# Interface changes in a minibinder against a Geobacter hemerythrin family protein

The starting design is a three-helix minibinder of 71 residues that rests its first and third helices against the target, a hemerythrin family protein from Geobacter.

Target sequence: MGTADSSASNSNKASQKFIVWQDSYSVGVPKLDGQHKKIIDLINEVYDYLQGRTGLLDLGRILDDLSTYTQNHFADEEQLLRLAKYPEYEEHKKHHDWMMQRTRSIRSEYREKREDLSWELMDFLKKWWLSHIQSNDARYVPYVK

Starting design: MNLKNLKMFDSMLIGLILALSVIMDDDNGEELEDDTDDVMDFMEEMKKDFDDDDYEKFREFIILLLKKKLQ

Computed backbone of the complex, before any changes:
């Protein structure tokens, strides 16, 4: 069955991605590049929603995927710091473990109480990411020393 | 490691999370304008993490996303 019978926009569908990965986006670390490609995939899925191709339920899955991405990001960062023999690796890992445990507790409360705990989770993740970015050089040697 | 690209993607992730948080909030009323302003303030602060073309593209995406809520 040819794509021509979708005649209305088959090439448009192929070219409707909002962001396409370019080699210039690489950070030089294959694992991190893979994670950044997942961010691009999530942006393109939200773009499909904005174009009317998906329903509101896909936003819930996108939030779940963002939570999984955060777990993977922490794990990969810890591995890089461990392989580089970063002097404060153990304390940094303890901070990540605490953050992950807190995130799981918020998600568990949401499933039991069914109030707006997903907003609370997103707000927590937002504040965590802002702190991480703002403390660029010192994030791994935290204020917690 | 290319730290410029790392910062760009971190900013994109946070901008996306912030905008989605606005969209997912069922209690929007009068606070929607303030929440939208907070997202756009973040975008302005992070502009220097992007090349100009990438910033303009991502900013347009965020505006489209926030406009979906306003409709």
């Amino acid at each position: 069955m040819g794509t021509a019978d979708s005649s209305a926009s088959n090439s448009n569908k192929a070219s409707q991605k909002f962001i396409v990965w370019q080699d210039s986006y690489s950070v030089g670390v294959p694992k991190l590049d893979g994670q950044h490609k997942k961010i691009i995939d999530l942006i393109n899925e939200v773009y499909d929603y904005l174009q009317g191709r998906t329903g509101l339920l896909d936003l819930g899955r996108i939030l779940d995927d963002l939570s999984t991405y955060t777990q993977n990001h922490f794990a990969d960062e810890e591995q890089l710091l461990r392989l580089a023999k970063y002097p404060e690796y153990e304390e940094h890992k303890k901070h990540h473990d605490w953050m992950m445990q807190r995130t799981r507790s918020i998600r568990s409360e949401y499933r039991e109480k069914r109030e707006d705990l997903s907003w609370e989770l997103m707000d927590f993740l937002k504040k965590w990411w802002l702190s991480h970015i703002q403390s660029n050089d010192a994030r791994y040697v935290p204020y917690v020393k | 490691m290319n730290l410029k690209n790392l910062k760009m993607f971190d900013s994109m992730l946070i901008g996306l999370i912030l905008a989605l948080s606005v969209i997912m909030d069922d209690d929007n009323g009068e606070e929607l304008e303030d929440d939208t302003d907070d997202v756009m303030d973040f975008m302005e602060e992070m502009k220097k993490d992007f090349d100009d073309d990438d910033y303009e593209k991502f900013r347009e995406f965020i505006i489209l996303l926030l406009k979906k809520k306003l409709q």

Near the binder's N-terminus, Asn2 and Asn5 hydrogen-bond to the target backbone and Phe9 sits among aromatic and aliphatic side chains. In helix 3, Phe61, Leu65 and Lys68 cover the surface around target Leu50. All structures and binding outcomes here are computed, not measured. Each trial alters the best binder so far, called the incumbent.

## Trial 1: Lys57Ala/Leu64Phe

Binder Lys57 lies against target Phe18 and hydrogen-bonds to its backbone, while Leu64 grazes target Leu50. In the prediction, the Lys57Ala/Leu64Phe mutant looks like a step backward. The pose shifts and Phe64 packs against Leu50, but Ala57 hardly reaches Phe18. The added packing may not repay the lost hydrogen bond.

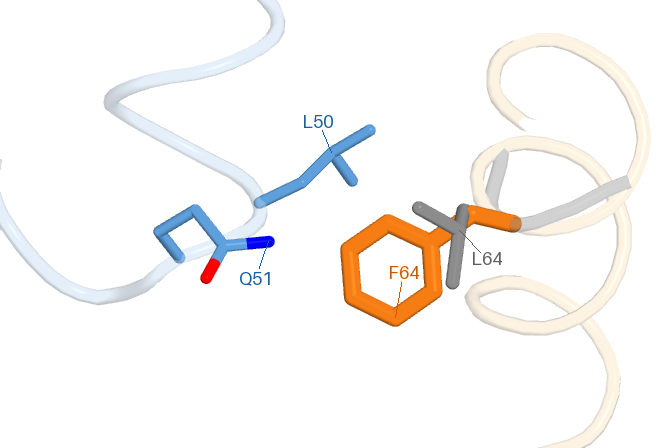
Leu64Phe beside target Leu50 and Gln51, with the old side chain gray, the new one orange and target residues blue. Here and below, any dashes link polar atoms that lie close in one sampled model; the text goes by what most predictions agree on, which may be fewer bonds.

## Trial 2: Asn5Ser/Leu18Ile/Leu20Phe/Phe61Gly

Binder Asn5 bonds to the backbone of target Ser24, Tyr25 and Ser26, and Phe61 nestles among target Phe18, Ile43, Val46, Tyr47 and Leu50. Leu18 meets target Lys126, and Leu20 makes only glancing contacts. Predicted binding deteriorates sharply, and no reliable pose emerges. Removing the Phe61 ring and shortening Asn5 are both plausible causes.

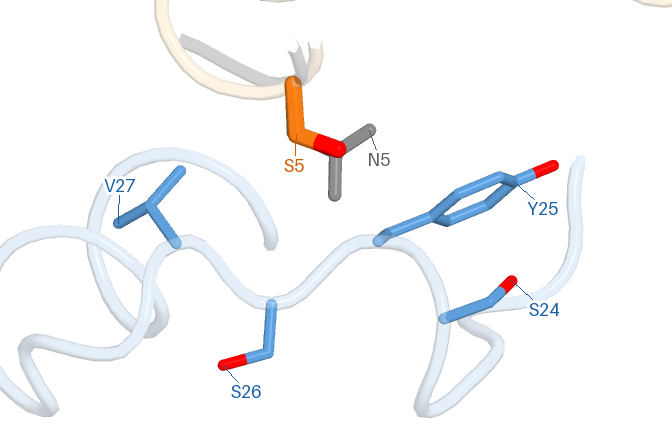
Asn5Ser, overlaid on the incumbent's pose, near target Ser24, Tyr25, Ser26 and Val27.

## Trial 3: Phe9Tyr

Binder Phe9 is surrounded by target Trp21, Tyr25, His36, Ile39 and Ile40. Adding a hydroxyl is computed to be strongly unfavorable. The binder moves, Tyr9 keeps only His36 and Ile40, and binder Met8 leaves target Tyr25. The pocket probably lacks the room or the hydrogen-bond partner that a buried hydroxyl needs.

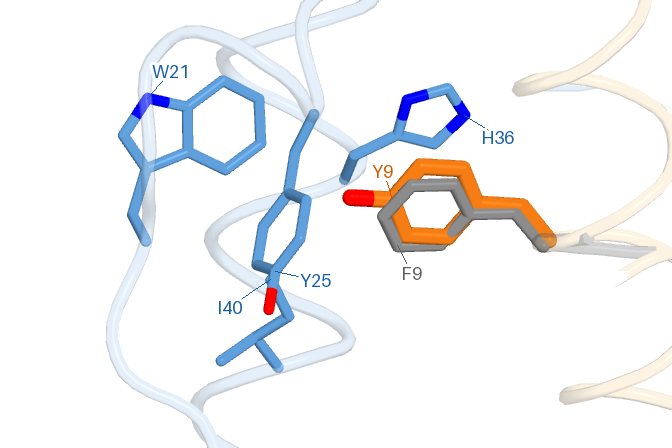
Phe9Tyr with target Trp21, Tyr25, His36 and Ile40.

## Trial 4: Asn2Gly/Leu18Phe/Phe42Leu/Leu64Glu

Binder Asn2 shares a backbone hydrogen bond with target Val27, Leu18 touches target Lys126, Leu64 grazes target Leu50, and Phe42 has no lasting partner. The modelled complex is likely looser with these changes. In a shifted pose, Phe18 of the binder reaches target Trp129 and Leu130, and binder Asp35 pairs with Lys126. Gly2 barely meets Val27, so a more flexible N-terminus may offset those gains.

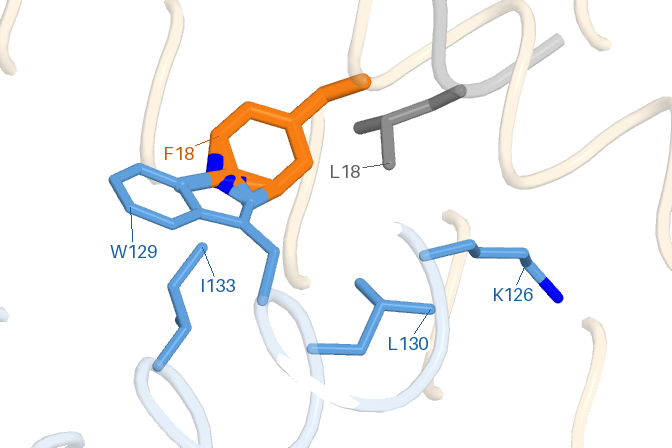
Leu18Phe with target Lys126, Trp129, Leu130 and Ile133.

## Trial 5: Asn5Asp

This change puts a similarly sized carboxylate in place of the amide that bonds to the backbone of target Ser24 through Ser26. In predicted binding, Asn5Asp is a large step backward. Asp5 only skims Ser24 and Tyr25, the pose shifts, and binder Asn2 loses its bond to target Val27. The site probably needs a hydrogen-bond donor, which the aspartate side chain lacks.

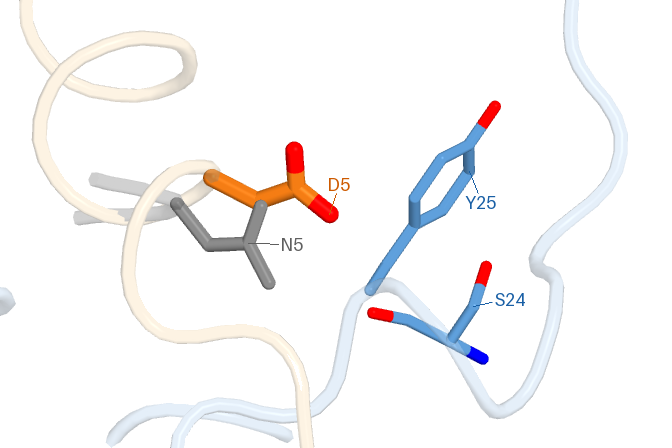
Asn5Asp beside target Ser24 and Tyr25.

## Trial 6: Leu18Trp

Binder Leu18 rests on target Lys126. The Leu18Trp mutant looks like a wash in the prediction and is not kept. The binder repositions, with Trp18 against target Arg102 and Ile106, apparently trading one contact surface for a comparable one.

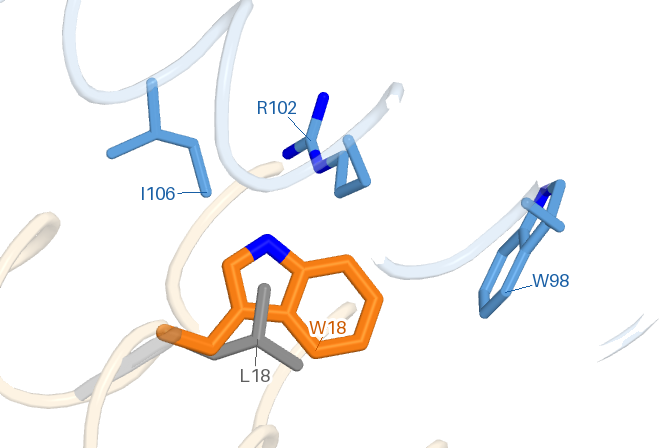
Leu18Trp with target Trp98, Arg102 and Ile106.

## Trial 7: Leu13Asp/Lys68Arg

Binder Leu13 contacts target Tyr69, and Lys68 lies across target Tyr49 and Leu50. Computed binding falls far below the incumbent's, with no dependable placement of the binder. Arginine preserves the charge at position 68, so a carboxylate on the nonpolar face of helix 1 is the likelier cause, though neither change is tested alone.

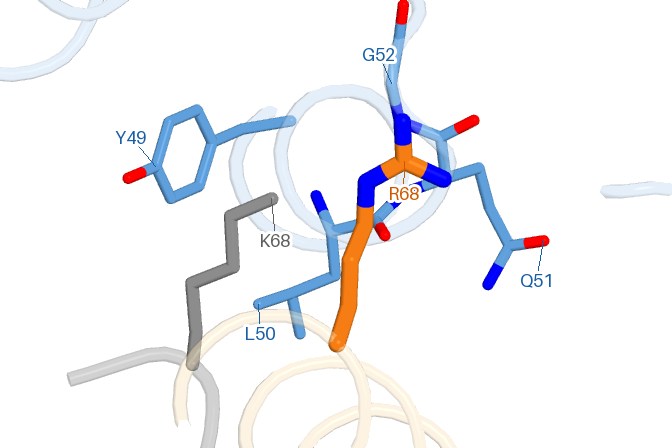
Lys68Arg, overlaid on the incumbent's pose, near target Tyr49, Leu50 and Gln51.

## Trial 8: Leu13Ala

Here the binder leucine that touches target Tyr69 is cut back to a methyl group. The change has essentially no predicted effect, and the starting design remains the incumbent. Ala13 brushes target Ile39 and Tyr69, while binder Met12 gains contact with Ile39. Bulk at position 13 appears dispensable.

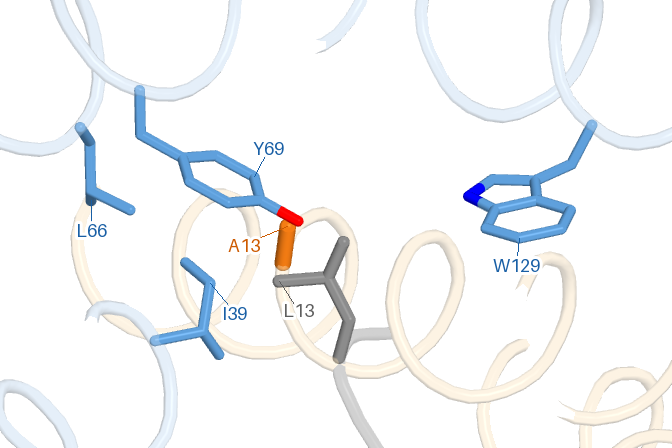
Leu13Ala with target Ile39, Leu66, Tyr69 and Trp129.

## Trial 9: Asp25Gly

Binder Asp25, in the loop after helix 1, leans on target Trp119. The complex bearing Asp25Gly is predicted to be tighter, and this design becomes the incumbent. Gly25 has no stable partner, but binder Asp10, Ile14 and Leu16 gain target Phe74, Thr103 and Ile43, respectively. Glycine may free the loop and let helix 1 settle differently.

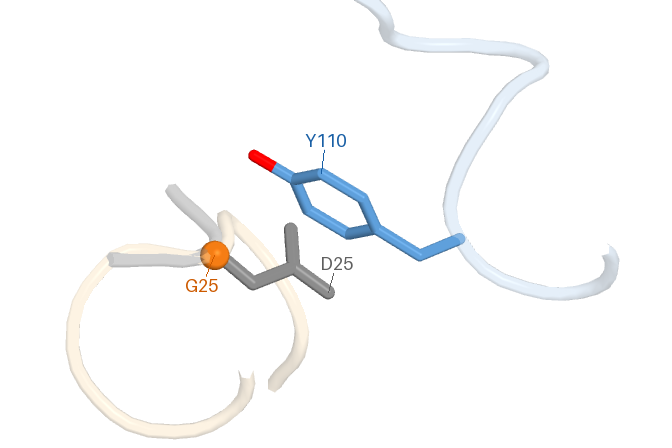
Asp25Gly near target Tyr110.

## Trial 10: Leu18Met/Ser21Thr

In the new incumbent, binder Leu18 lies on target Arg102, Thr103 and Ile106, and Ser21 on target Arg107. For predicted binding, Leu18Met/Ser21Thr is an improvement, and both changes carry forward. Met18 keeps the same partners and Thr21 meets Ile106. Binder Met24 gains target Tyr110, and binder Asp38 forms a salt bridge with Arg102. Methionine's flexibility, threonine's extra methyl group, or both may improve the fit around Ile106.

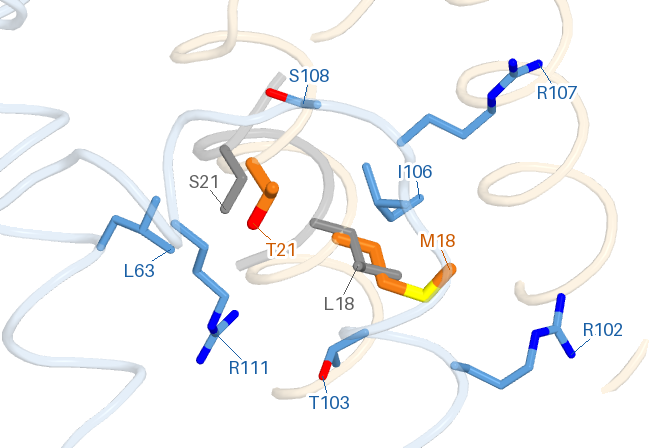
Leu18Met/Ser21Thr with target Arg102, Thr103, Ile106 and Arg107.

## Trial 11: Asp27Leu

The binder's loop residue Asp27 sits against target Ser108. As modelled, the Asp27Leu mutant looks like a major setback. Leu27 merely grazes target Leu56, and binder Asp10, Ile14 and Val22 lose target Met99, Thr103 and Ile106, respectively. A large nonpolar side chain probably suits this polar contact poorly, with effects that spread along helix 1.

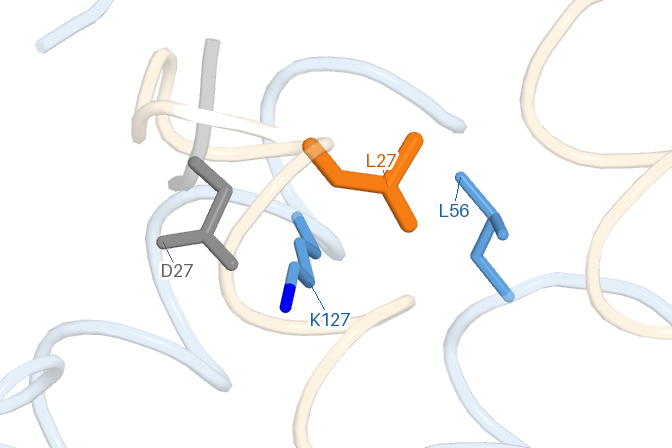
Asp27Leu with target Leu56 and Lys127.

## Trial 12: Leu6Lys/Leu16Lys/Glu45Tyr/Gln71Tyr

Binder Leu6 touches target Val27 and Glu77, and Leu16 touches target Ile43, Val46 and Leu66. Glu45 lies on target Trp98 and pairs with target Arg102, while Gln71 has no regular contact. Predicted binding deteriorates severely, leaving the pose uncertain. Burying a charge at position 16 and removing the Glu45 salt bridge could each contribute.

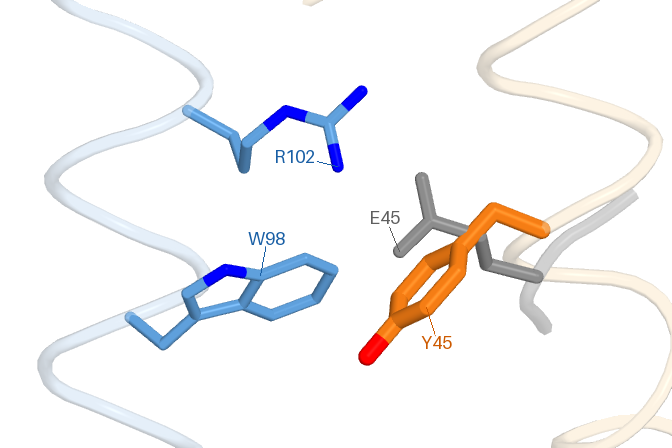
Glu45Tyr, overlaid on the incumbent's pose, beside target Trp98 and Arg102.

## Trial 13: Asn2Asp/Lys7Arg/Asp54Tyr/Lys68Leu

Binder Asn2 bonds to target Val27, and Lys68 covers target Tyr49 and Leu50. Lys7 and Asp54 skim target His92 and Tyr25, respectively. The combination is computed to be unfavorable. Positions 2 and 68 keep those contacts, Arg7 reaches target His95, and Tyr54 meets target Ile19 and hydrogen-bonds to Tyr25. However, binder Leu16 loses target Ile43 and Val46, and binder Leu20 also loses Val46. Peripheral gains seem not to replace this central packing.

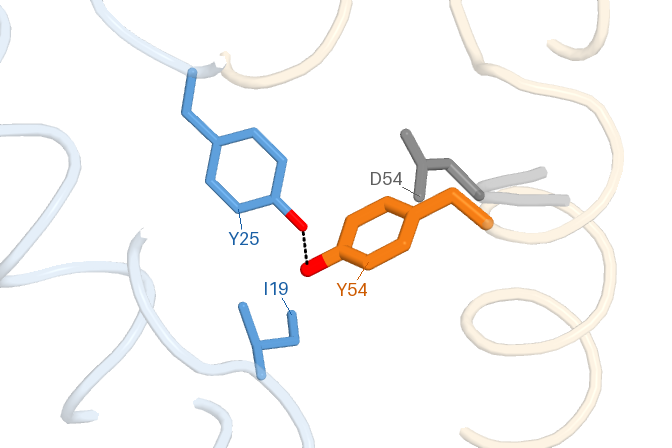
Asp54Tyr with target Ile19 and Tyr25.

## Trial 14: Phe61Trp/Lys68Val

Binder Phe61 fills the site lined by target Phe18, Ile43, Val46, Tyr47 and Leu50, and Lys68 spans target Tyr49 and Leu50. The complex bearing Phe61Trp/Lys68Val is expected to be much looser. Trp61 bonds to the Ile43 backbone but loses Leu50, and Val68 retains only Leu50. The pose shifts, and despite some new contacts, binder Ile14 leaves target Phe74 and Thr103. The larger ring may lever helix 1 out of place, although Val68 could share responsibility.

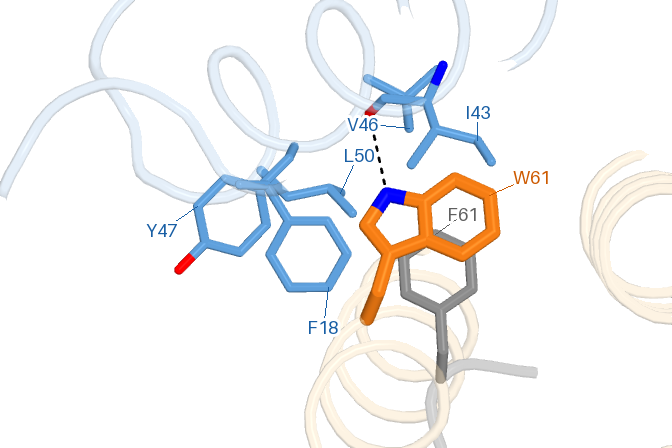
Phe61Trp among target Phe18, Ile43, Val46, Tyr47 and Leu50.

## Trial 15: Met1Ile/Thr21Trp/Phe42Gln/Lys57Leu

Binder Met1, Thr21 and Lys57 contact target Leu81, Ile106 and Phe18, respectively, and Phe42 now rests on target Trp98, Met99 and Arg102. In predicted binding, these changes are a large loss. The binder shifts, Trp21 reaches target Met122, Leu125 and Lys126, and Gln42 only grazes target Ile133. Ile1 moves to target Leu80, and Leu57 lacks the lysine's hydrogen bond to Phe18. Added bulk at 21 and the missing ring at 42 may together unseat the binder.

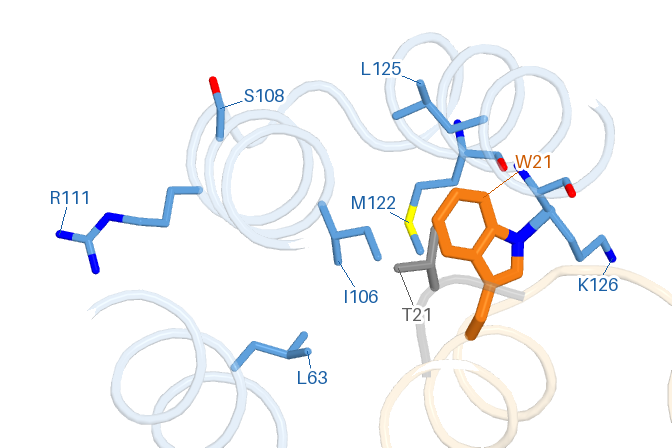
Thr21Trp with target Ile106, Met122, Leu125 and Lys126.

## Trial 16: Leu13Val/Leu16Arg/Asp26Asn/Asp35Met

Binder Leu13 touches target Ile39 and Thr70, and Leu16 occupies the nonpolar patch around target Ile43. Asp26 makes only light contacts, while Asp35 bonds to the backbone of target Arg107 and Ser108. The mutant looks far worse in the prediction and has no well-defined pose. A charge at position 16 is again suspect, as is the loss of the Asp35 hydrogen bonds.

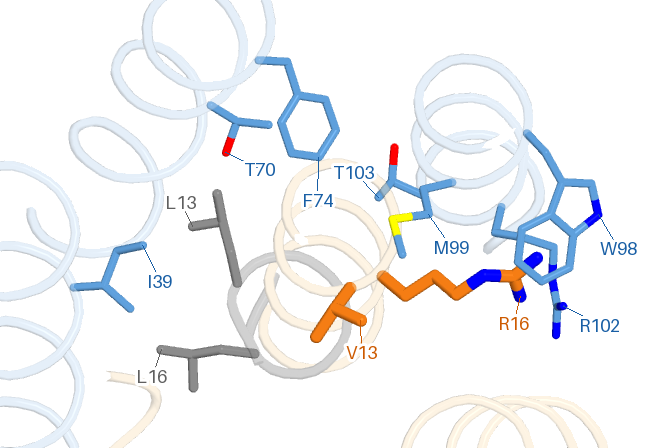
Leu13Val/Leu16Arg, overlaid on the incumbent's pose, with target Ile39, Thr70, Phe74 and Met99.

## Trial 17: Lys7Leu

Binder Lys7 lies just within reach of target His92. With Lys7Leu, predicted binding holds steady, and the incumbent stays. Leu7 only brushes target His92 and His95, suggesting that this position contributes little with either side chain.

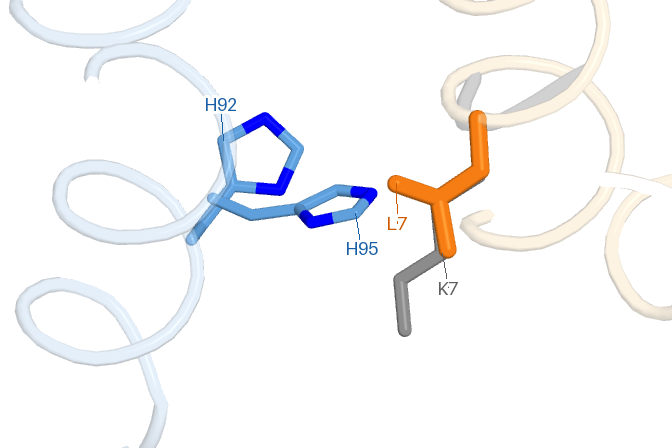
Lys7Leu near target His92 and His95.

## Trial 18: Leu6Met/Leu13Ala/Met24Leu/Asp27Ser

Binder Leu6 contacts target Val27 and Glu77, Leu13 target Ile39 and Thr70, and Asp27 target Ser108. Met24 spreads over target Leu56, Leu59, Gly60, Leu63 and Tyr110. The set is computed to be favorable and carries forward. Met6 lies on target Glu77 and His92, Ala13 keeps Ile39, Leu24 keeps Leu59, Leu63 and Tyr110, and Ser27 hydrogen-bonds to Ser108. Binder Met12 and Ile17 gain target Ile19 and Leu63, respectively. The new hydrogen bond and a closer fit of helix 1 may both help, but no single change can be credited.

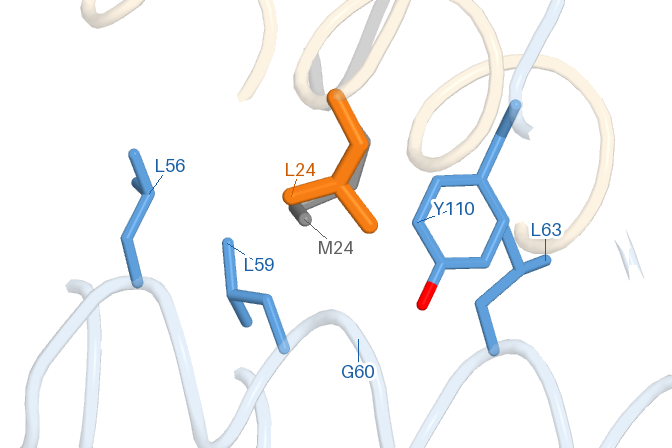
Met24Leu with target Leu56, Leu59, Gly60, Leu63 and Tyr110.

## Trial 19: Asp53Glu

Binder Asp53, in helix 3, makes no sustained contact with the target. Asp53Glu is neither a gain nor a loss in predicted binding and is not adopted. Glu53 keeps the charge and likewise finds no partner, which probably explains the result.

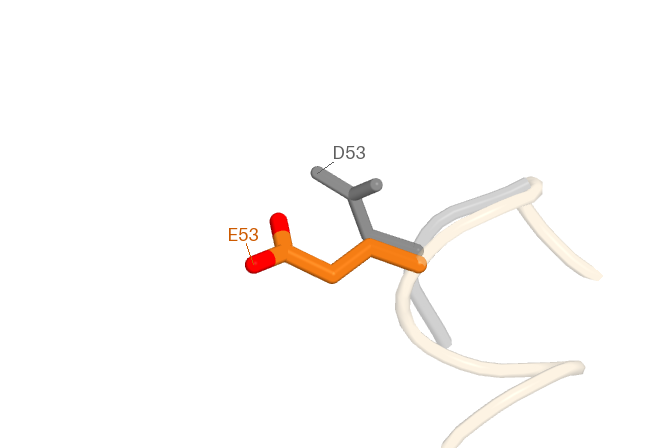
Asp53Glu, with no target residue close enough to be drawn.

## The resulting design and the target's preferences

The best design carries Leu6Met/Leu13Ala/Leu18Met/Ser21Thr/Met24Leu/Asp25Gly/Asp27Ser. It is predicted to bind far better than the starting design, with a confidently modelled interface.

Final design: MNLKNMKMFDSMAIGLIMALTVILGDSNGEELEDDTDDVMDFMEEMKKDFDDDDYEKFREFIILLLKKKLQ

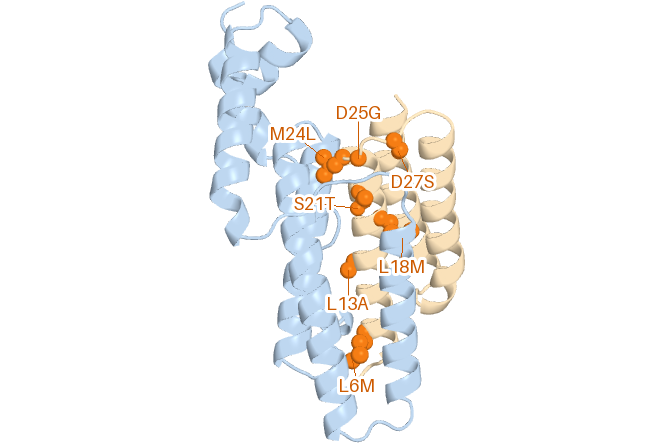
The whole final complex, with the target pale blue, the binder pale orange and side chains that differ from the start as orange spheres.

The predictions favor a binder whose first helix presents a long nonpolar face with hydrogen bonds at both ends. Single changes give the firmest evidence. They support an amide at binder position 5 for the backbone of target Ser24 through Ser26, a plain phenyl ring at 9, glycine at 25, and a small polar residue at 27 beside target Ser108. Position 13 can be small, and 18 accepts several nonpolar side chains.

Contacts and combined changes suggest the rest. Binder positions 16 and 24 suit aliphatic side chains, facing target Ile43 and Leu63, respectively, and 21 suits a compact one beside target Ile106. In helix 2, the favored arrangement has Phe42 on target Trp98, Asp35 at the backbone of target Arg107 and Ser108, and acids at 38 and 45 for target Arg102. In helix 3, it keeps Lys57 bonded to target Phe18 and Phe61 in its hydrophobic site.

The predictions argue against aspartate at binder position 5, tyrosine at 9 and leucine at 27. More tentatively, they disfavor charges at 13 or 16, a bulky ring at 21, removing or enlarging the ring at 61, and new peripheral contacts that cost helix 1 its packing.